# Reshaping a minibinder against a bacterial ABM domain-containing protein

The starting design was an 88-residue minibinder that sat with two of its helices against a bacterial ABM domain-containing protein.

Target sequence: MKYVITAVLSFCSFSAAVGAQEIGEAAQSGQLMVVYHWPCEDLEAGLTLLDEMNTYEGGASPIPYSAISAVHDDGALASIDVHSSQQAFEKAAAWQDADAEWQRIFAAMVDACGSADDLSFKSLRIR

Starting binder sequence: GEDERRRAERKRAVPLDLFERTLRLVERNDVEENDEVRAILAEEAREFNLDKIDDLDDEELSRAIEGFIFRIARIFIIIKLRIQSNNQ

The predicted pose of the binder on its target:
Amino acid sequence: MKYVITAVLSFCSFSAAVGAQEIGEAAQSGQLMVVYHWPCEDLEAGLTLLDEMNTYEGGASPIPYSAISAVHDDGALASIDVHSSQQAFEKAAAWQDADAEWQRIFAAMVDACGSADDLSFKSLRIR
Amino acid sequence: GEDERRRAERKRAVPLDLFERTLRLVERNDVEENDEVRAILAEEAREFNLDKIDDLDDEELSRAIEGFIFRIARIFIIIKLRIQSNNQ
């Protein structure tokens, strides 16, 4: 019994290598994926702010969703958001619109990236 | 005074600017432009103007406008998904 507990703890210390082995499930049937495209003037600053936004919303949003920062092959800033449903997306969007910290980070992203006029998206319903 | 004139000019100009910018956003995001979409956009722009303009300085207004534009983009996502659902 004691040595089994010790082995589990040792395995947890080794878990970084095991965790690095896997491409997790990208999405599940019925989910909504939204991919944002933003030609961002200061891409490094934009990505830093997007990472801050993603960390904040992961802890603060009352409706869970996934958001991952990325860079498009044309160099634009990307966010890849996955919501459990269209209704969940609508609730998350309403929360973002009302949340002062989310809005502060978004305004900082506009300062780094440029006008939201240049922001575009593609939405995907996962089969 | 000058501040009152500036506020009056904003109340006239901002809704037209928002409507024009959101129509360009319609084209950029391949949203079907029809009477329903135009009505939604006009109503969102009108509510924005009525509720926000008098109390904001220029920098605050600029930030609010950018937030509004992003909100419209998400409304377009909802519109496109609704059309997809109806075709199912």

All structures and binding effects here came from computational prediction, so they are presumably sensible guesses, but none was measured.

Binder helix 4 supplied most of the interface. Its F70 lay among target Y36, W102, F106 and L119, its I77 met target V34, Y36, F89 and F121, and its R74 formed a salt bridge with target D97. From helix 1, R21, R28 and N29 reached the target stretch from S115 to F121, which includes the acidic D117 and D118.

Each step applied changes to the incumbent, the best design up to that point. Residues belong to the binder unless marked as the target's.

## The polar rim

Step 1, E59→R + I78→V, was predicted to bind better. On helix 4, E59 had lacked a lasting partner, whereas R59 formed a salt bridge with target D111. V78 kept the isoleucine's contacts with target F89 and E90. The new charge pair seemed the likelier source of the gain, though the changes were not tested apart. Both were carried forward.

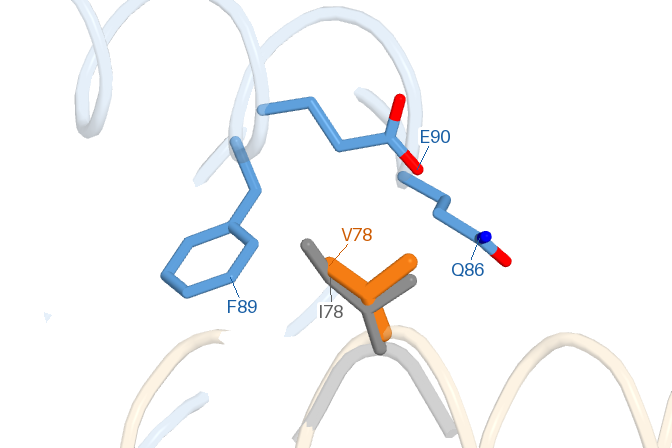
I78→V is shown near target Q86, F89 and E90, with the old side chain gray, the new one orange and target residues blue. Dashes in these pictures mark polar contacts in a single prediction; the discussion ignores those that don't recur across predictions.

With R21→G + E66→Q in step 2, predicted binding was much weaker. Glycine gave up the salt bridge from helix 1 to target D117. On helix 4, Q66 still touched target V110 and S115 and bonded to the backbone of target A116, but lost the hydrogen bond to target S115. Either loss could have mattered, and the incumbent stayed.

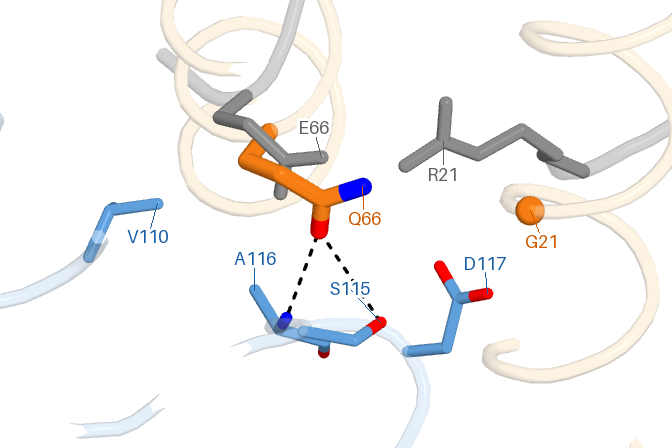
R21→G + E66→Q is shown beside target V110, S115, A116 and D117.

Step 3, R24→K + R74→K, was expected to enhance affinity, and gave the new incumbent. K74 reproduced the arginine's interactions with the target: contact with F89 and A93, hydrogen bonds to Q96 and the A93 backbone, and the D97 salt bridge. On helix 1, R24 had only grazed target D117, and K24 had no regular partner. These contacts did not explain the gain.

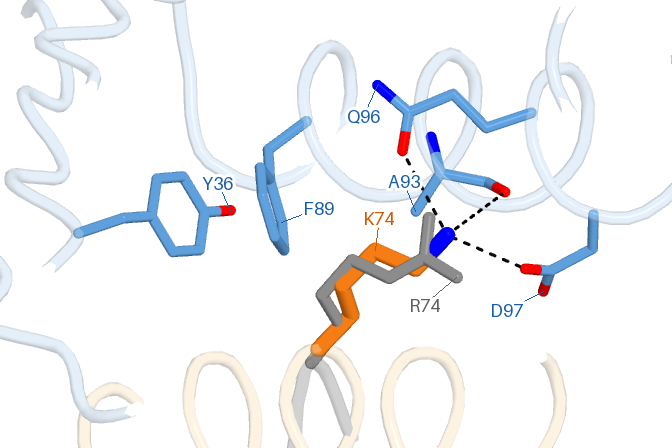
R74→K is shown with target Y36, F89, A93, Q96 and D97.

In step 4, R63→H + F76→L made predicted binding stronger, and both helix 4 changes were kept. H63 stayed against target A107 and added a hydrogen bond to target D111, while L76 took over the phenylalanine's contact with target F121. Histidine can donate a hydrogen bond to a carboxylate at shorter reach than arginine, which may have suited this spot, although the leucine could also have contributed.

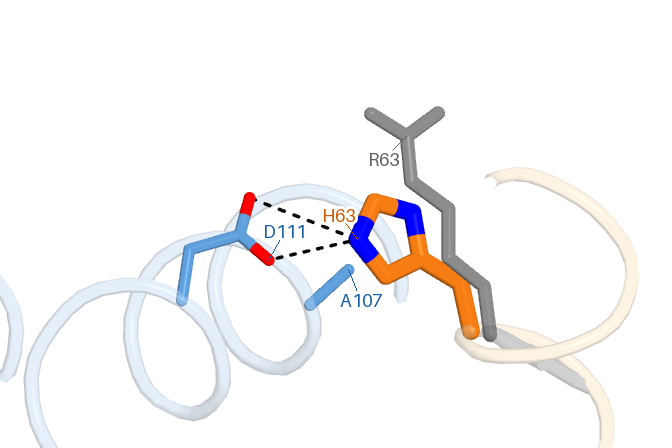
R63→H is shown next to target A107 and D111.

## The target's strands and the neighboring aspartates

Step 5, L25→F + R28→G + I77→T, was expected to give a much weaker binder and was set aside. In the incumbent, R28 formed a salt bridge with target D118, bonded to the backbone of target D117 and touched target S120. Glycine did none of this. The smaller, more polar T77 held target F89 and F121 but lost target V34 and Y36. E66 also came close to the like charge of target D117. New contacts from F25 to target L119 and from A73 to target F121 apparently could not compensate.

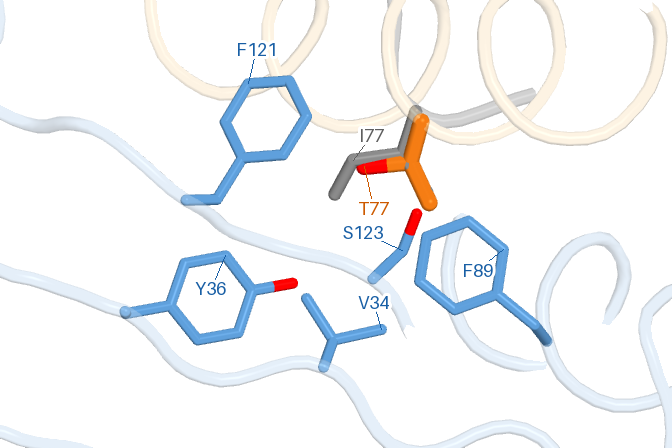
I77→T is shown among target V34, Y36, F89, F121 and S123.

Step 6 introduced I69→P + I77→W and was predicted to bind far worse. I69 had rested on target A116 and I77 among the target's aromatic rings, but the variant could not be placed reliably, leaving its contacts unknown. Proline may have disrupted helix 4, and tryptophan may have been too bulky for its site. Neither was retained.

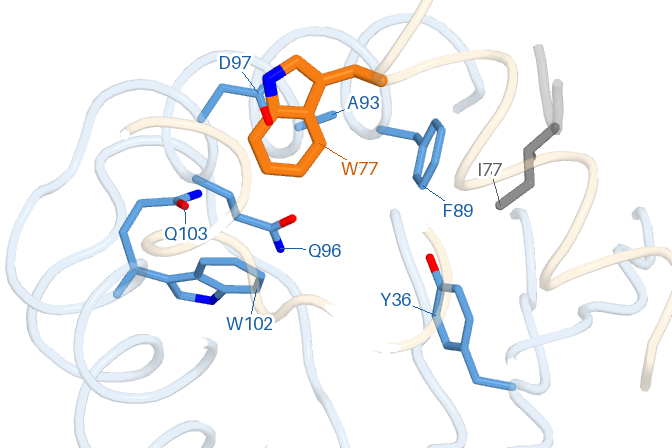
I77→W is shown with the variant laid onto the incumbent's pose, near target residues including Y36, F89 and W102.

R28→P + N29→D, in step 7, was expected to reduce affinity sharply, so the incumbent stood. N29 had touched target S120 and F121 and hydrogen-bonded to the latter's backbone. No trustworthy binding arrangement emerged for the variant. Plausibly, trading a positive charge for a negative one was costly beside target D117 and D118. Aspartate also lacks asparagine's side-chain hydrogen bond donor, and proline could have distorted helix 1.

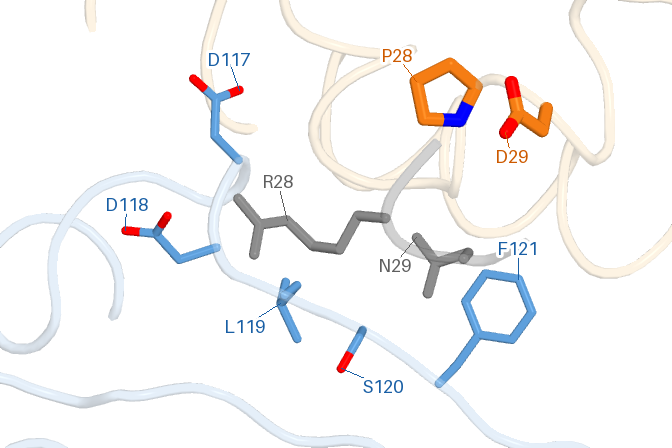
R28→P + N29→D is overlaid on the incumbent's pose beside target D117 through F121.

Step 8, R28→K + R71→K + L81→Q, left predicted binding about the same and was not adopted. K28 bonded to the backbones of target D117 and D118 but lacked the salt bridge, while K71 preserved the contact with target D97. Late in helix 4, L81 had lain against target L32, Q86 and R125. Q81 kept the first contact and hydrogen-bonded to target S123 and R125. Gains and losses may have cancelled.

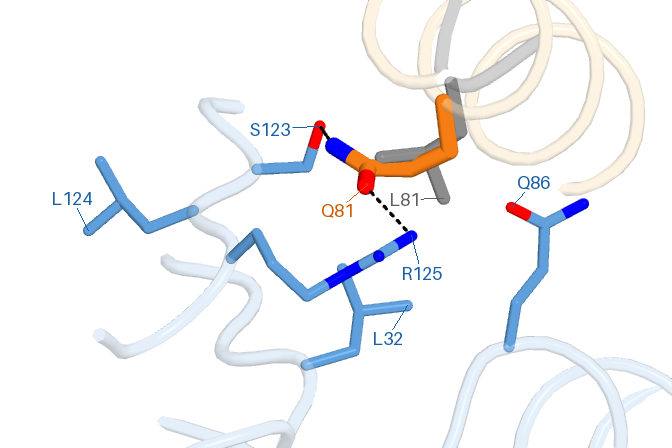
L81→Q is shown with target L32, Q86, S123, L124 and R125.

After R28→K + I69→F in step 9, predicted binding was weaker, and the pair was dropped. This time K28 touched target D118 and S120 with neither a hydrogen bond nor a salt bridge. F69 lay against target D117 instead of target A116, and E66 drew near the same aspartate. A nonpolar ring and a second carboxylate are poor neighbors for an acid, which may have added to the cost of losing arginine.

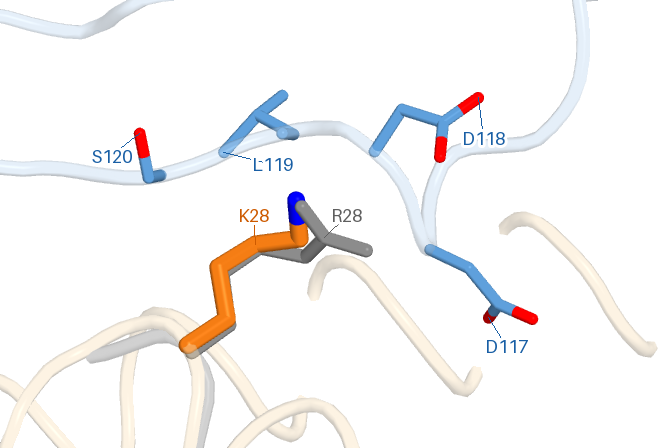
R28→K is shown alongside target D117, D118, L119 and S120.

Step 10, R28→M + N29→V + V78→N, was predicted to bind much worse and was discarded. The variant's position was too uncertain for contacts to be read. Chemically, it put nonpolar side chains where helix 1 had made polar bonds, and a polar one where V78 had met target F89 and E90. Any of these could have hurt.

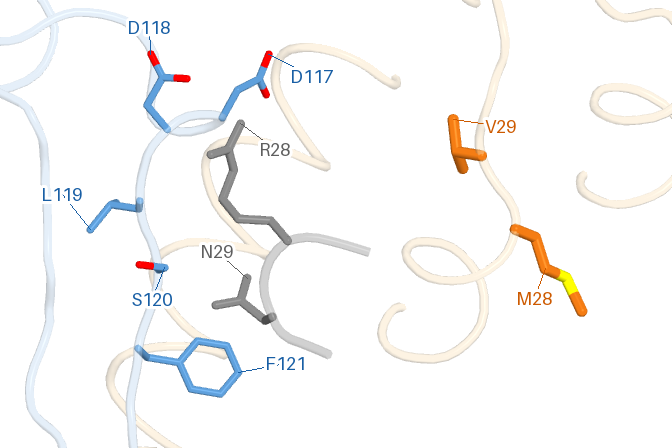
R28→M + N29→V is superimposed on the incumbent's pose near target D117 through F121.

## The surface around target F121

Step 11 combined R21→G + N49→D + A73→L and was expected to yield a stronger binder. It became the incumbent. On helix 4, A73 had only brushed target F121, whereas L73 reached target Y36, L119 and F121, probably filling spare hydrophobic space. Loop position 49 had no lasting contact before or after.

G21 again lost the salt bridge to target D117, along with a hydrogen bond to target S115. Here, however, K24 took up that salt bridge and N29 gained a bond to the backbone of target L119. This handover may help explain why a change from the rejected step 2 was tolerated in new company.

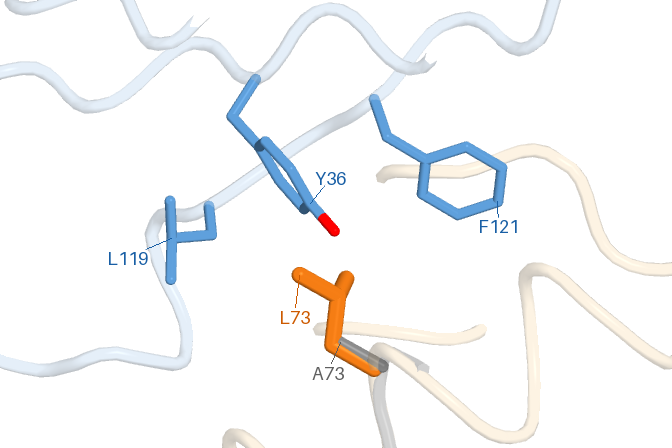
A73→L is shown against target Y36, L119 and F121.

For step 12, L73→F + L76→A + I77→L, predicted binding was far weaker, and the incumbent remained. F73 kept target Y36 and F121 but exchanged target L119 for S120. A76 no longer reached target F121, and both L77 and the unchanged F70 lost target Y36. A hydrogen bond from S85 to target R125 also disappeared. All the replacements were nonpolar, suggesting that this patch depended on shape as well as hydrophobicity.

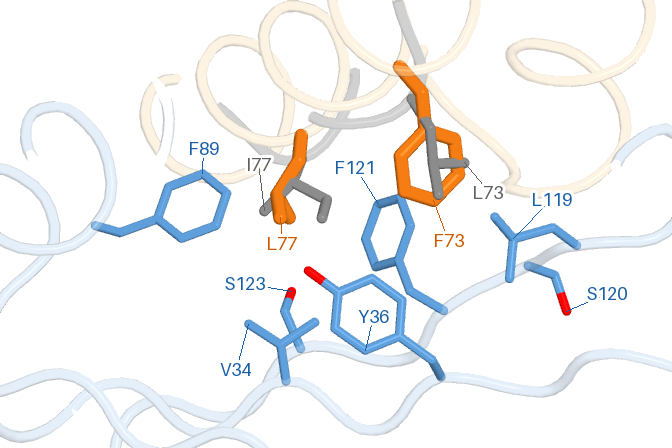
L73→F + I77→L is shown among target residues including V34, Y36, F89, L119 and F121.

## The flanks of the hydrophobic patch

Step 13, G21→K + R28→H + Q84→W, was predicted to bind about equally well and was not carried forward. K21 restored the links to target S115 and D117. H28 touched target D118 and S120 and bonded to the former's backbone, while K24 supplied the salt bridge to target D118 that R28 had made. On helix 4, W84 leaned on target R125, which Q84 had only skimmed. The nearby lysines may have covered for the missing arginine.

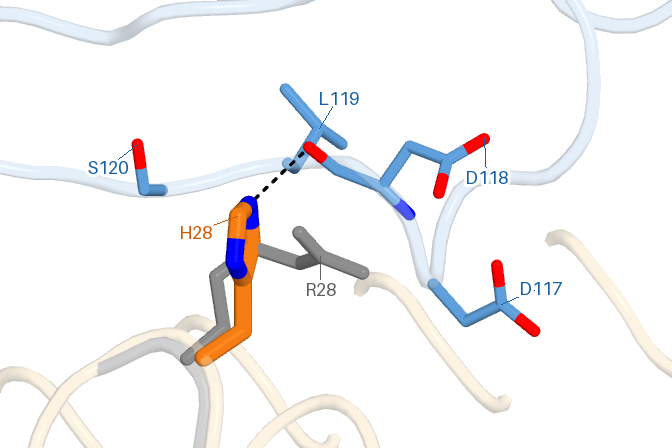
R28→H is shown with target D117, D118, L119 and S120.

In step 14, R28→Q + R82→N was expected to reduce affinity greatly and was rejected. No dependable placement was found for the variant. R82, on helix 4, had made only glancing contact with target Q86, whereas R28 had engaged target D117 through S120, making its loss the more likely cause.

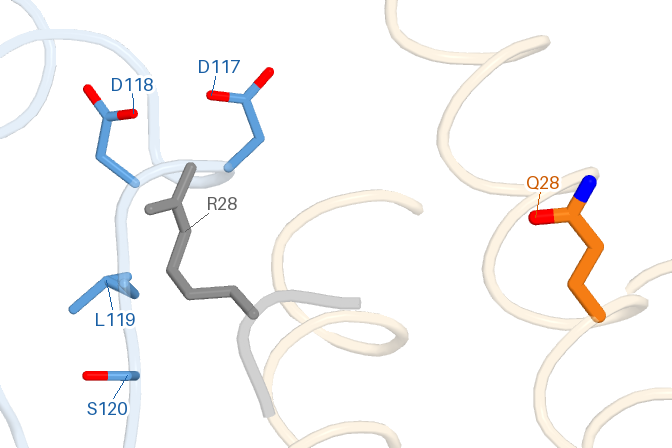
R28→Q is shown with the variant laid onto the incumbent's pose, beside target D117 through S120.

Step 15 paired R28→Q + R71→K, and predicted binding was much weaker, leaving the incumbent in place. Q28 had no persistent hold on the target, K71 scarcely reached target D97, and S85 lost its bond to target R125. Since R71→K had been part of the neutral step 8, suspicion fell mainly on the shorter, uncharged glutamine.

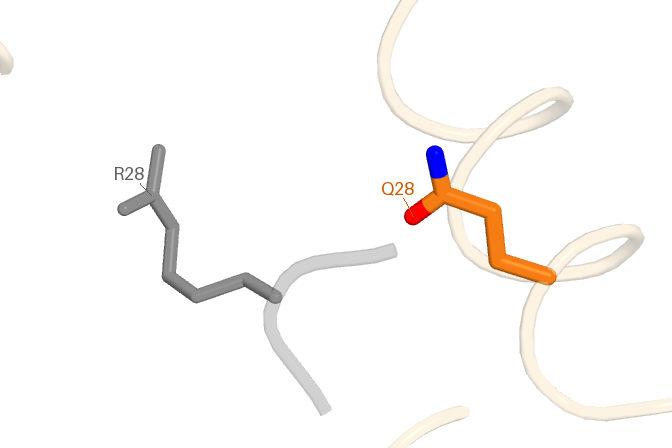
R28→Q is shown with the old binder laid onto the new pose, and no target residue near enough to draw.

Step 16, R28→Q + E66→S, was predicted to bind far worse and was not kept. Q28 again lacked a partner, and N29 lost its bond to the backbone of target L119. S66 retained target V110 and the bond to the backbone of target A116 but lost target S115. An added contact from H63 to target V110 apparently did not offset the thinner polar network.

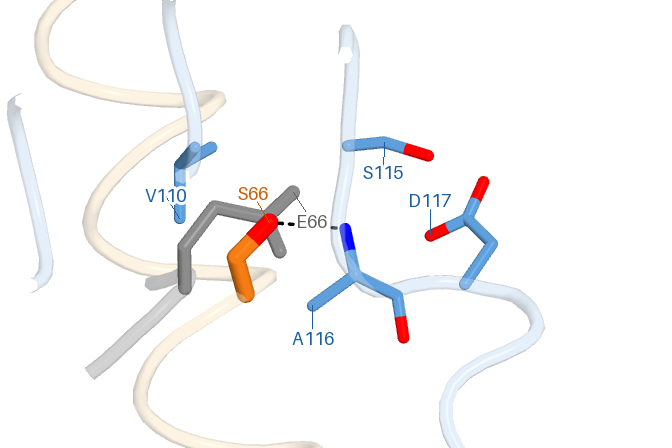
E66→S is shown near target V110, S115, A116 and D117.

## The whole interface

The best design was the one from step 11, predicted to bind far better than the start, with a confidently modelled interface. It carried R21→G + R24→K + N49→D + E59→R + R63→H + A73→L + R74→K + F76→L + I78→V.

Final binder sequence: GEDERRRAERKRAVPLDLFEGTLKLVERNDVEENDEVRAILAEEAREFDLDKIDDLDDRELSHAIEGFIFRILKILIVIKLRIQSNNQ

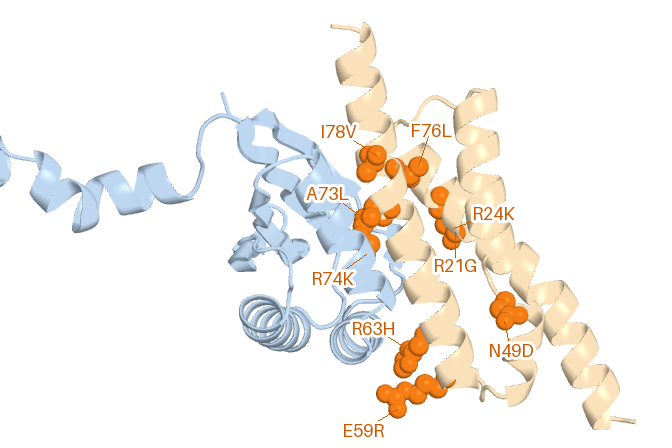
The final complex is shown with the target pale blue, the binder pale orange and the side chains that differ from the start as orange spheres.

The predictions favored a closely fitted hydrophobic face on helix 4, with F70, L73, L76 and I77 covering the patch around target Y36, F89, L119 and F121. Around it they favored polar partners: R59 and H63 for target D111, E66 for target S115, and a positive side chain at 74 for target D97. On helix 1, they favored arginine at 28 for target D118, a positive residue at 21 or 24 for target D117, and asparagine at 29 to bond with the target backbone.

Because changes always came in groups, each preference remained an inference. With that caution, the predictions argued against proline in the contacting helices, replacing I77 or N29, and shortening or neutralizing E66. Most often they argued against giving up R28: variants with lysine or histidine there at best held level, and all those with glycine, proline, methionine or glutamine were predicted to bind far worse.